Substitutions in a minibinder against an Algoriphagus DUF4174 domain-containing protein

Target sequence: MSFLIFNFILLSLLFSNPKTPKDLVWKHRVLIIQSSELDSVWFQDNLKEDLTDRKLLIFHFQQGTLLKTNFEEKIDSGKFLEKLKNSDEMEYRWALIGLDGGVKNLGKSNPLPLEIFRIIDSMPMRSAEIRKSGK

Starting binder, 81 residues: SSLLSDDVSVDDVVEIAREEIANSTQSPSAVAKQILEKLRDQGVVPPKVAYIGLKIIDEVPGLSPQDKKEIFDAAVAMLEA

A model of the two together, with the target as the first chain:
């Protein structure tokens, strides 16, 4: 295999189709945040289990650019950012998307983990998940 | 089956459940459980089957507390470990 062909094959493996919110339906809950600042607590090791238990992915954007996420695949940022607009007149600071792909909550100020966890934990599907796990 | 399981409409299934419950001599929970089992057998992913069960509880009128509990238990049973 020539050096050029090998490098092309390697590069093509790095360019899979970007994921959209539709690709995450029934697999993850999604929190999309557009803010110049976000509390570093969201990405600290001591929160990882609480995020994983709720199937929760966090996507922090600044001025349309993805700064940080706990999702390991590339995304179509525009498709995620569309969720912050509930009407043509307003763009929200954050959106929480349920397992069904529906926007469950929108907010105008930076969210705290306990605020988001309380919302998720009030969902009927969360109750079924807790019941199945024996918690 | 060749059916498009990813395209199964939650609202359409809930409407089917409403009609079947209204027209059946079986208990509402028995009808709902049979619907969830058929969805599972057709390849609908477990979280979606469970979610449909929860939507039946929320949207179908006339369910007793016992019916709701039995449907919830069926929805939990549809989730993977």
């Amino acid at each position: 295999m020539s050096f050029l062909i090998f490098n092309f094959i390697l590069l093509s493996l790095l360019f899979s189709n970007p994921k959209t919110p539709k690709d995450l339906v029934w697999k993850h809950r999604v929190l999309i945040i557009q803010s110049s600042e976000l509390d570093s607590v969201w990405f600290q090791d001591n929160l990882k289990e609480d995020l994983t238990d709720r199937k929760l992915l966090i996507f922090h954007f600044q001025q349309g650019t993805l700064l940080k996420t706990n999702f390991e695949e590339k995304i179509d940022s525009g498709k995620f950012l569309e969720k912050l607009k509930n009407s043509d007149e307003m763009e929200y600071r954050w959106a929480l998307i349920g397992l069904d792909g529906g926007v469950k909550n929108l907010g105008k100020s930076n969210p705290l983990p306990l605020e988001i966890f309380r919302i998720i934990d009030s969902m009927p599907m969360r109750s079924a998940e807790i019941r199945k796990s024996g918690k | 089956s060749s059916l498009l399981s990813d395209d199964v409409s939650v609202d359409d299934v809930v409407e089917i459940a409403r009609e079947e419950i209204a027209n059946s001599t079986q208990s509402p929970s028995a009808v709902a459980k049979q619907i969830l089992e058929k969805l599972r057998d057709q390849g609908v992913v477990p979280p979606k089957v469970a979610y449909i069960g929860l939507k039946i509880i929320d949207e179908v009128p006339g369910l007793s507390p016992q019916d709701k509990k039995e449907i919830f238990d069926a929805a939990v049973a549809m989730l993977e470990a």

The target site combines a helical stretch (P124, M125, S127, A128, E129, R131, K132) with loop residues W26, D100 and K135. The binder faces it with helices 4 and 5 and their neighboring loops. All structures and binding changes are computed by structure prediction, not measured in the laboratory. Each step makes substitutions in the binder and is compared with the parent sequence, the best design up to that point.

Step 1 combines E20R, T25S and Y51F. Binder E20 and T25 have no steady target contact, while Y51 lies against target W26 and D100 and hydrogen-bonds to D100. We expect stronger binding, and this variant becomes the parent sequence. F51 keeps both contacts without the hydrogen bond, and R20 and S25 stay off the interface. The ring may matter more than the hydroxyl, though no substitution is isolated.

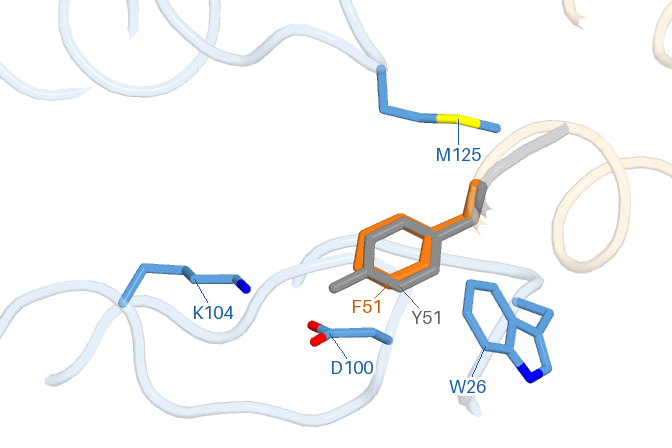
Y51F with target W26, D100, K104 and M125, showing the old side chain in gray, the new one in orange and target residues in blue. These views use one predicted model apiece and draw its polar contacts as dashes; the text counts only contacts that most of the models share.

Step 2 makes V45P, P47E and V76D. Binder V45 and P47 rest on target W26, and V76 on target A128, R131 and K132. Predicted recognition is far poorer, with no reliable pose. Two nonpolar contact residues become acidic, which plausibly weakens both ends of the interface.

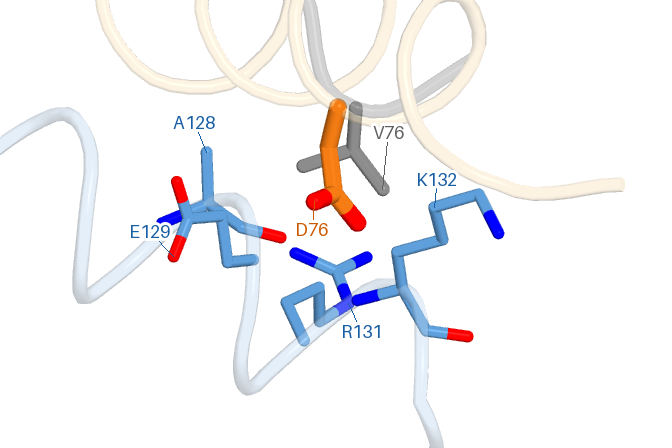
V76D overlaid on the parent pose, with target A128, R131 and K132.

Step 3 makes D12E, L54F and F72E. Binder D12 has no steady contact, L54 touches target P124 and M125, and F72 covers target S127, A128 and R131. The variant is modelled as about as tight a binder as the parent sequence, which is retained. E72 forms a salt bridge with target R131, F54 adds target A128 and F51 reaches target M125, but binder K69 sits near the like-charged R131. Gains and losses may cancel.

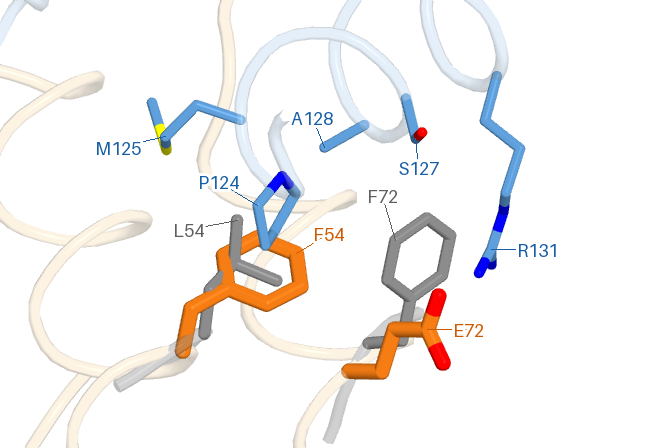
L54F and F72E with target P124, M125, S127, A128 and R131.

Step 4 makes L54F alone, replacing the leucine on target P124 and M125. The substitution is predicted to be very harmful. F54 again reaches target A128, F51 gains target M125, and the L79 backbone hydrogen-bonds to target K132. However, binder F72 loses A128 and V76 loses K132. The larger ring may displace helix 5, crowding that F72E could have relieved in step 3.

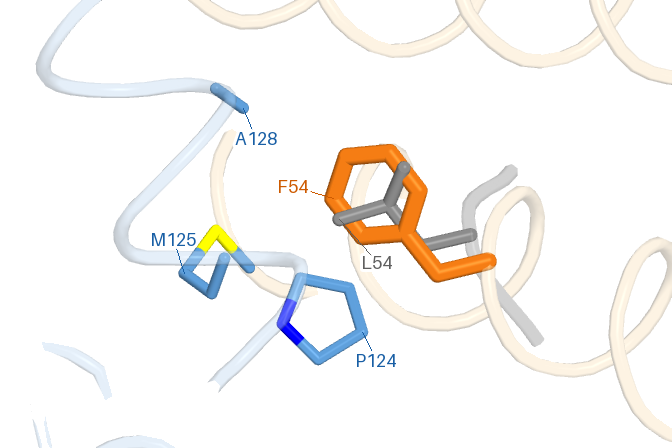
L54F with target P124, M125 and A128.

Step 5 makes K48F, F51Y and F72L. Binder K48 and F51 lie on target W26, F51 also meets target D100, and F72 spans target S127, A128 and R131. With these changes, recognition is expected to deteriorate sharply. No dependable pose emerges, so the cause is uncertain, though leucine may cover less surface than the ring it replaces.

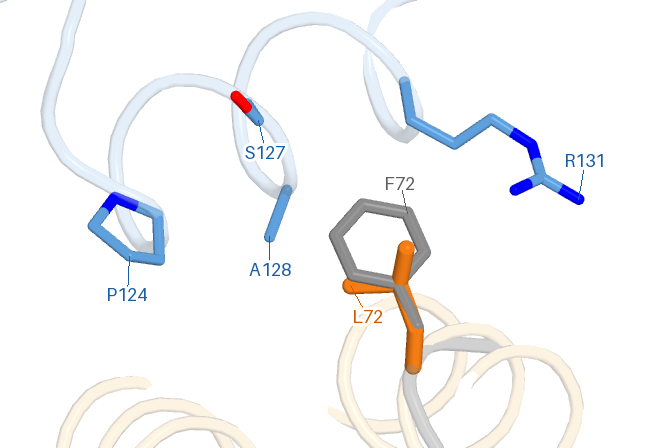
F72L overlaid on the parent pose, with target S127, A128 and R131.

Step 6 makes K48Y, F72Q and E80Y, at binder positions touching target W26, the S127–R131 stretch and K132, respectively. We expect much weaker binding, and the binder cannot be placed with confidence. Glutamine offers neither the ring of F72 nor the charge of E72, and E80Y removes an acid beside a target lysine; either could contribute.

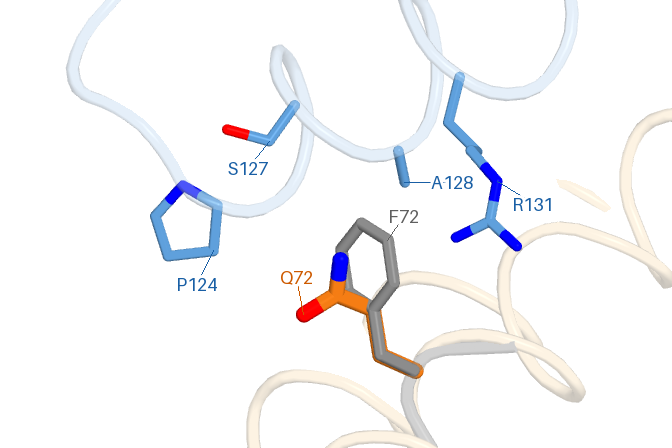
F72Q overlaid on the parent pose, with target S127, A128 and R131.

Step 7 pairs A50V with F51Y. Binder A50 touches target M125, and F51 touches target W26 and D100. Modelled recognition is poorer. V50 keeps its contact, and Y51 regains the D100 hydrogen bond and adds M125, while binder F72 loses target S127. This fits a preference for phenylalanine at 51, although valine may share responsibility.

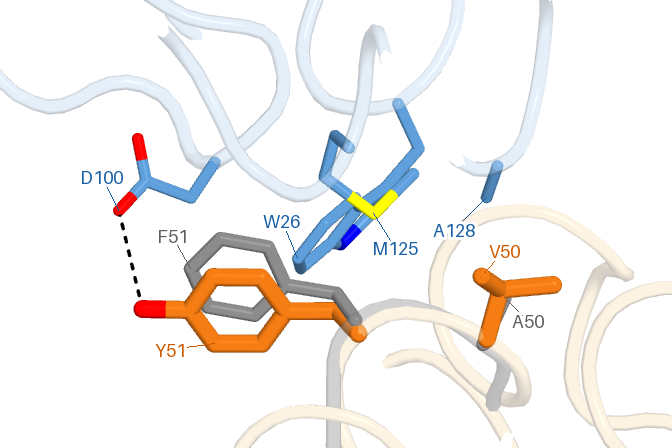
F51Y and A50V with target W26, D100 and M125.

Step 8 evaluates L79Q, in the loop after helix 5, where the leucine meets target M125, A128, E129 and K132. The result is a looser binder in the prediction. Q79 keeps only A128 and K132, although binder F51 picks up M125. A polar amide probably fits this largely nonpolar contact less well.

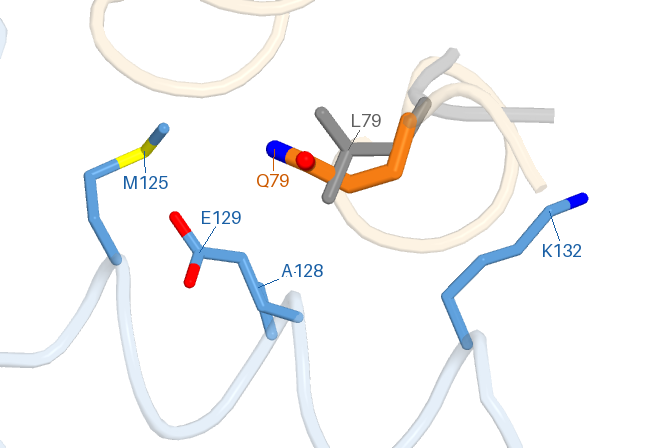
L79Q with target M125, A128, E129 and K132.

Step 9 makes A81D at the binder's C-terminus, where the alanine has no steady target contact. The substitution is computed to be beneficial and is carried forward. D81 only grazes target K132, and the binder's L79 backbone now hydrogen-bonds to that lysine. Added negative charge near a basic surface is a plausible explanation.

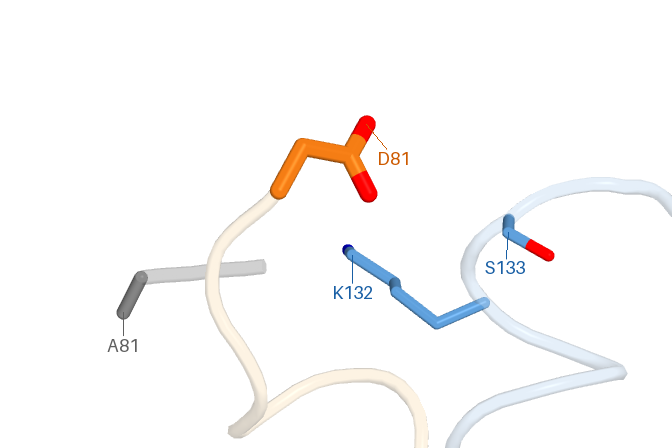
A81D with target K132 and S133, the earlier binder overlaid on the new pose.

Step 10 makes A50R and L79E. Binder A50 rests on target M125, and L79 on target A128, E129 and K132. Recognition is predicted to deteriorate greatly, leaving no trustworthy pose. Arginine may be too large for the M125 contact, and E79 would bring an acid beside target E129.

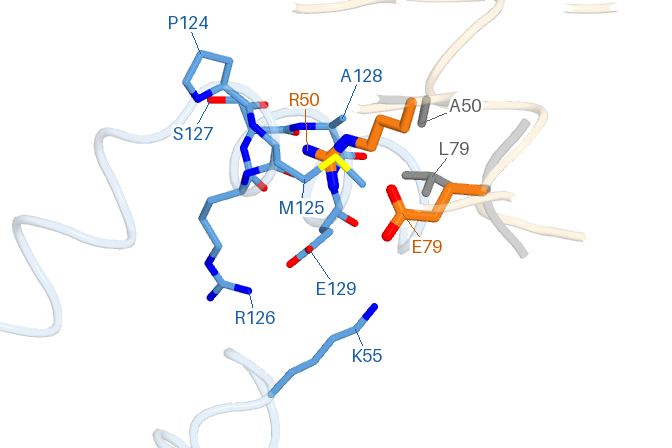
L79E and A50R overlaid on the parent pose, with target M125, A128 and E129.

Step 11 makes L79F and E80Y. Binder L79 contacts target A128, E129 and K132, and E80 brushes K132. We expect far weaker binding, and the pose is unresolved. Two bulky rings may not fit this loop, which also loses a negative charge.

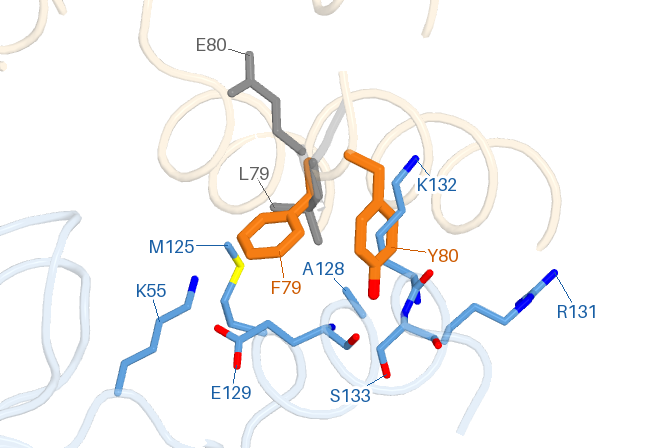
L79F and E80Y overlaid on the parent pose, with target A128, E129 and K132.

Step 12 makes K48Y and F51S, replacing two binder residues on target W26, with F51 also touching target D100. Computed recognition is much poorer, and no convincing pose is found. Serine likely leaves the tryptophan underpacked, though K48Y may also contribute.

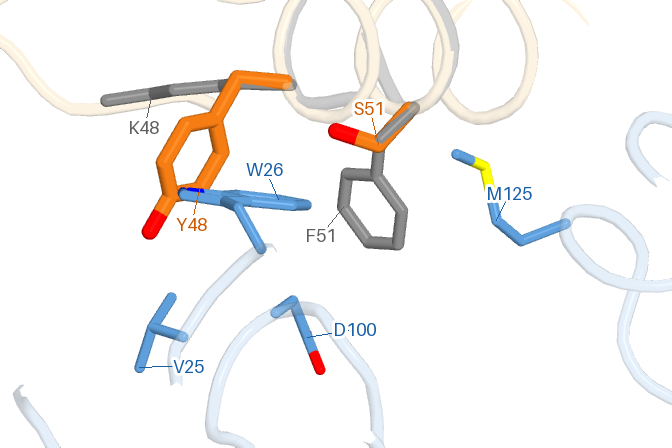
K48Y and F51S overlaid on the parent pose, with target W26 and D100.

Step 13 evaluates K48M, F72Y and V76E. Binder K48 touches target W26, while F72 and V76 share target A128 and R131. The variant is modelled as a far looser binder with no reliable placement. As in step 2, an acid at 76 may be poorly suited to lying against A128, despite the basic residues nearby.

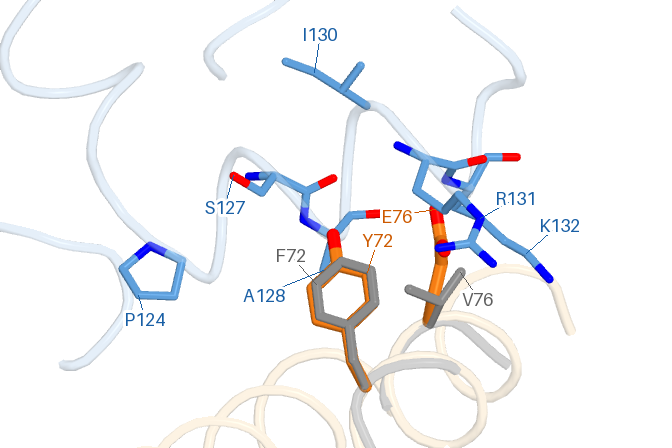
F72Y and V76E overlaid on the parent pose, with target A128, R131 and K132.

Step 14 makes L54E and D73K. Binder L54 sits on target P124 and M125, and D73 forms a salt bridge with target R131. The pair is predicted to be very harmful, and the binding mode is uncertain. It would put a charge on a nonpolar patch and turn an attraction into a repulsion.

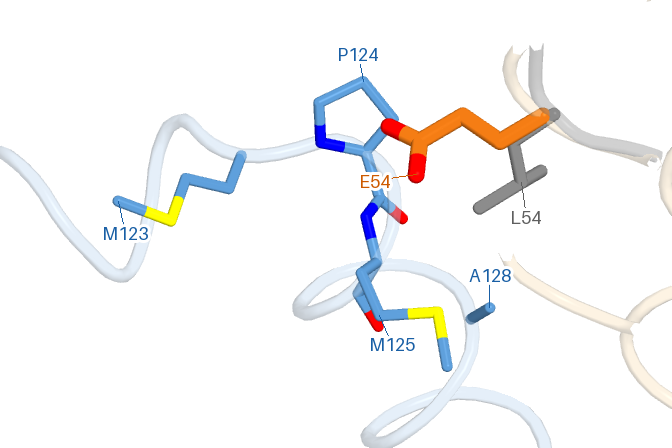
L54E overlaid on the parent pose, with target P124 and M125.

Step 15 makes P47V and F72I. Binder P47 lies on target W26, and F72 on target S127, A128 and R131. Recognition is expected to decline steeply, with no dependable pose. Proline may help shape the start of helix 4, and isoleucine may not reproduce the flat contact of the ring.

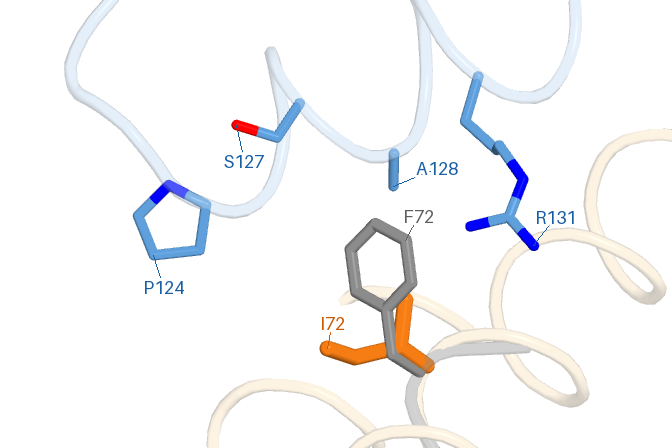
F72I overlaid on the parent pose, with target S127, A128 and R131.

Step 16 pairs V10G with L54F. Binder V10 skims target W26, and L54 contacts target P124 and M125. We expect much weaker binding. G10 has no steady contact, F54 adds target A128 and F51 adds M125, but binder A50 loses M125 and F72 loses target S127 and A128. This again suggests crowding by F54, and glycine may also loosen helix 2.

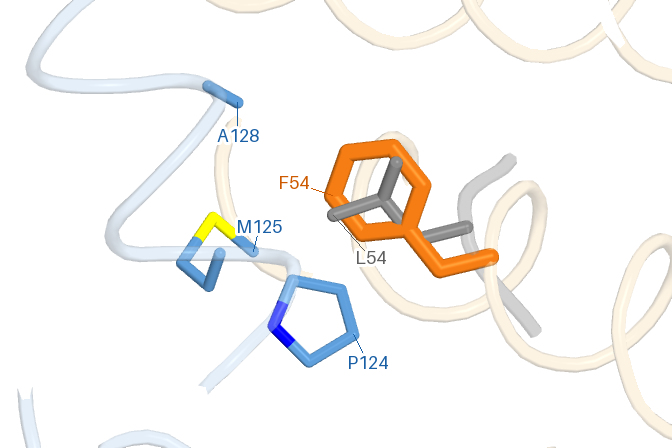
L54F with target P124, M125 and A128.

Step 17 makes A50T and A77E. Binder A50 touches target M125, and A77 has only marginal contact with target K132. Predicted recognition is better, and both substitutions enter the parent sequence. T50 keeps the M125 contact, while E77 forms salt bridges with target K132 and K135. These are the likelier source of the gain, although neither change is tested alone.

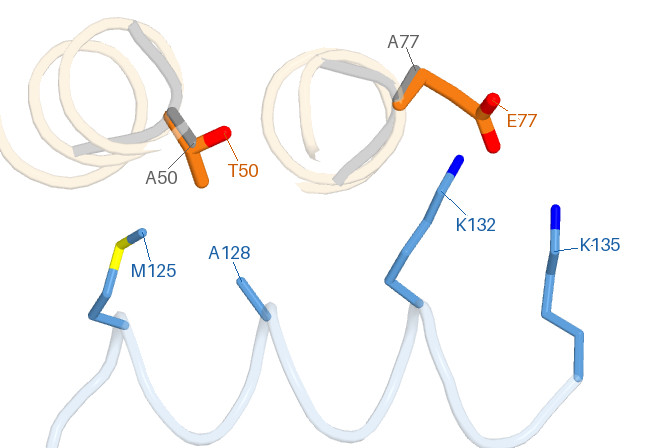
A50T and A77E with target M125, K132 and K135.

Step 18 evaluates L54Y, replacing the leucine against target P124 and M125. The result is modelled as a much looser binder. Y54 hydrogen-bonds to the P124 backbone and reaches target A128, and binder F51 gains M125. These added contacts do not explain the loss, though an aromatic ring may again be too large beside binder F72.

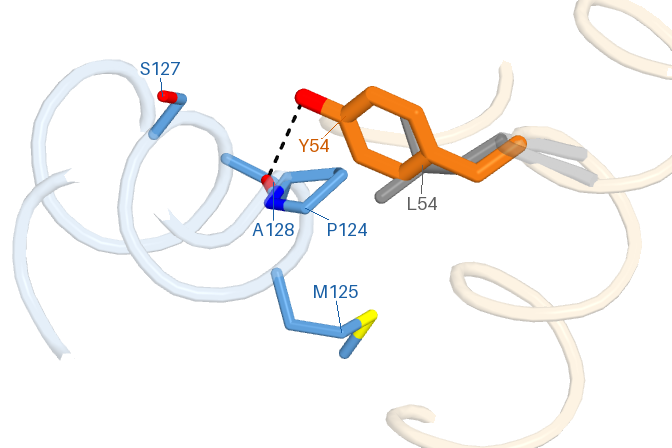
L54Y with target P124, M125 and A128.

The best design is that of step 17, carrying E20R, T25S, A50T, Y51F, A77E and A81D. It is predicted to bind far better than the starting binder, with a confidently modelled interface.

Final binder: SSLLSDDVSVDDVVEIARERIANSSQSPSAVAKQILEKLRDQGVVPPKVTFIGLKIIDEVPGLSPQDKKEIFDAAVEMLED

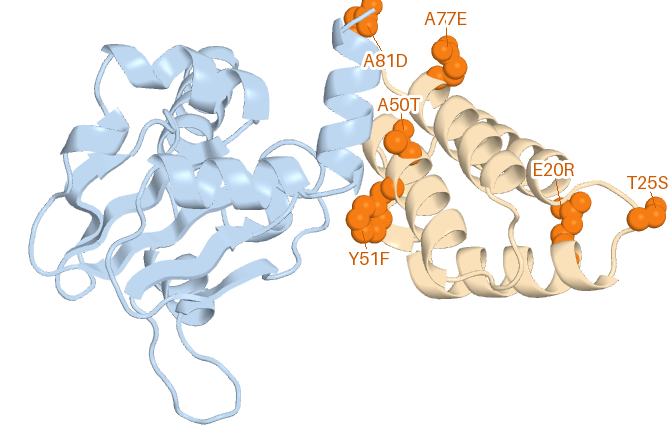
The final complex, with the target in pale blue, the binder in pale orange and side chains that differ from the start as orange spheres.

The predictions favor a close-fitting, mostly nonpolar interface with acidic residues along one edge. Target W26 is held by binder V45, P47, K48 and F51, with phenylalanine apparently preferred at 51. Target P124 and M125 suit leucine at binder position 54, with a small residue such as threonine at 50 against M125. Binder F72, V76 and L79 cover the target helix around A128; glutamate at 72 is tolerated in the one combination tried. Binder D73 pairs with target R131, E77 with target K132 and K135, and D81 adds negative charge nearby.

The predictions disfavor aromatic residues at 54 while F72 is present, and glutamine at 79. Less certainly, since the evidence comes from combined substitutions, they argue against charges at 50, 54, 76 and 79, reversing the charge at 73, and replacing P47, K48 or the ring at 51. Extra contacts or hydrogen bonds do not by themselves improve predicted binding to this target.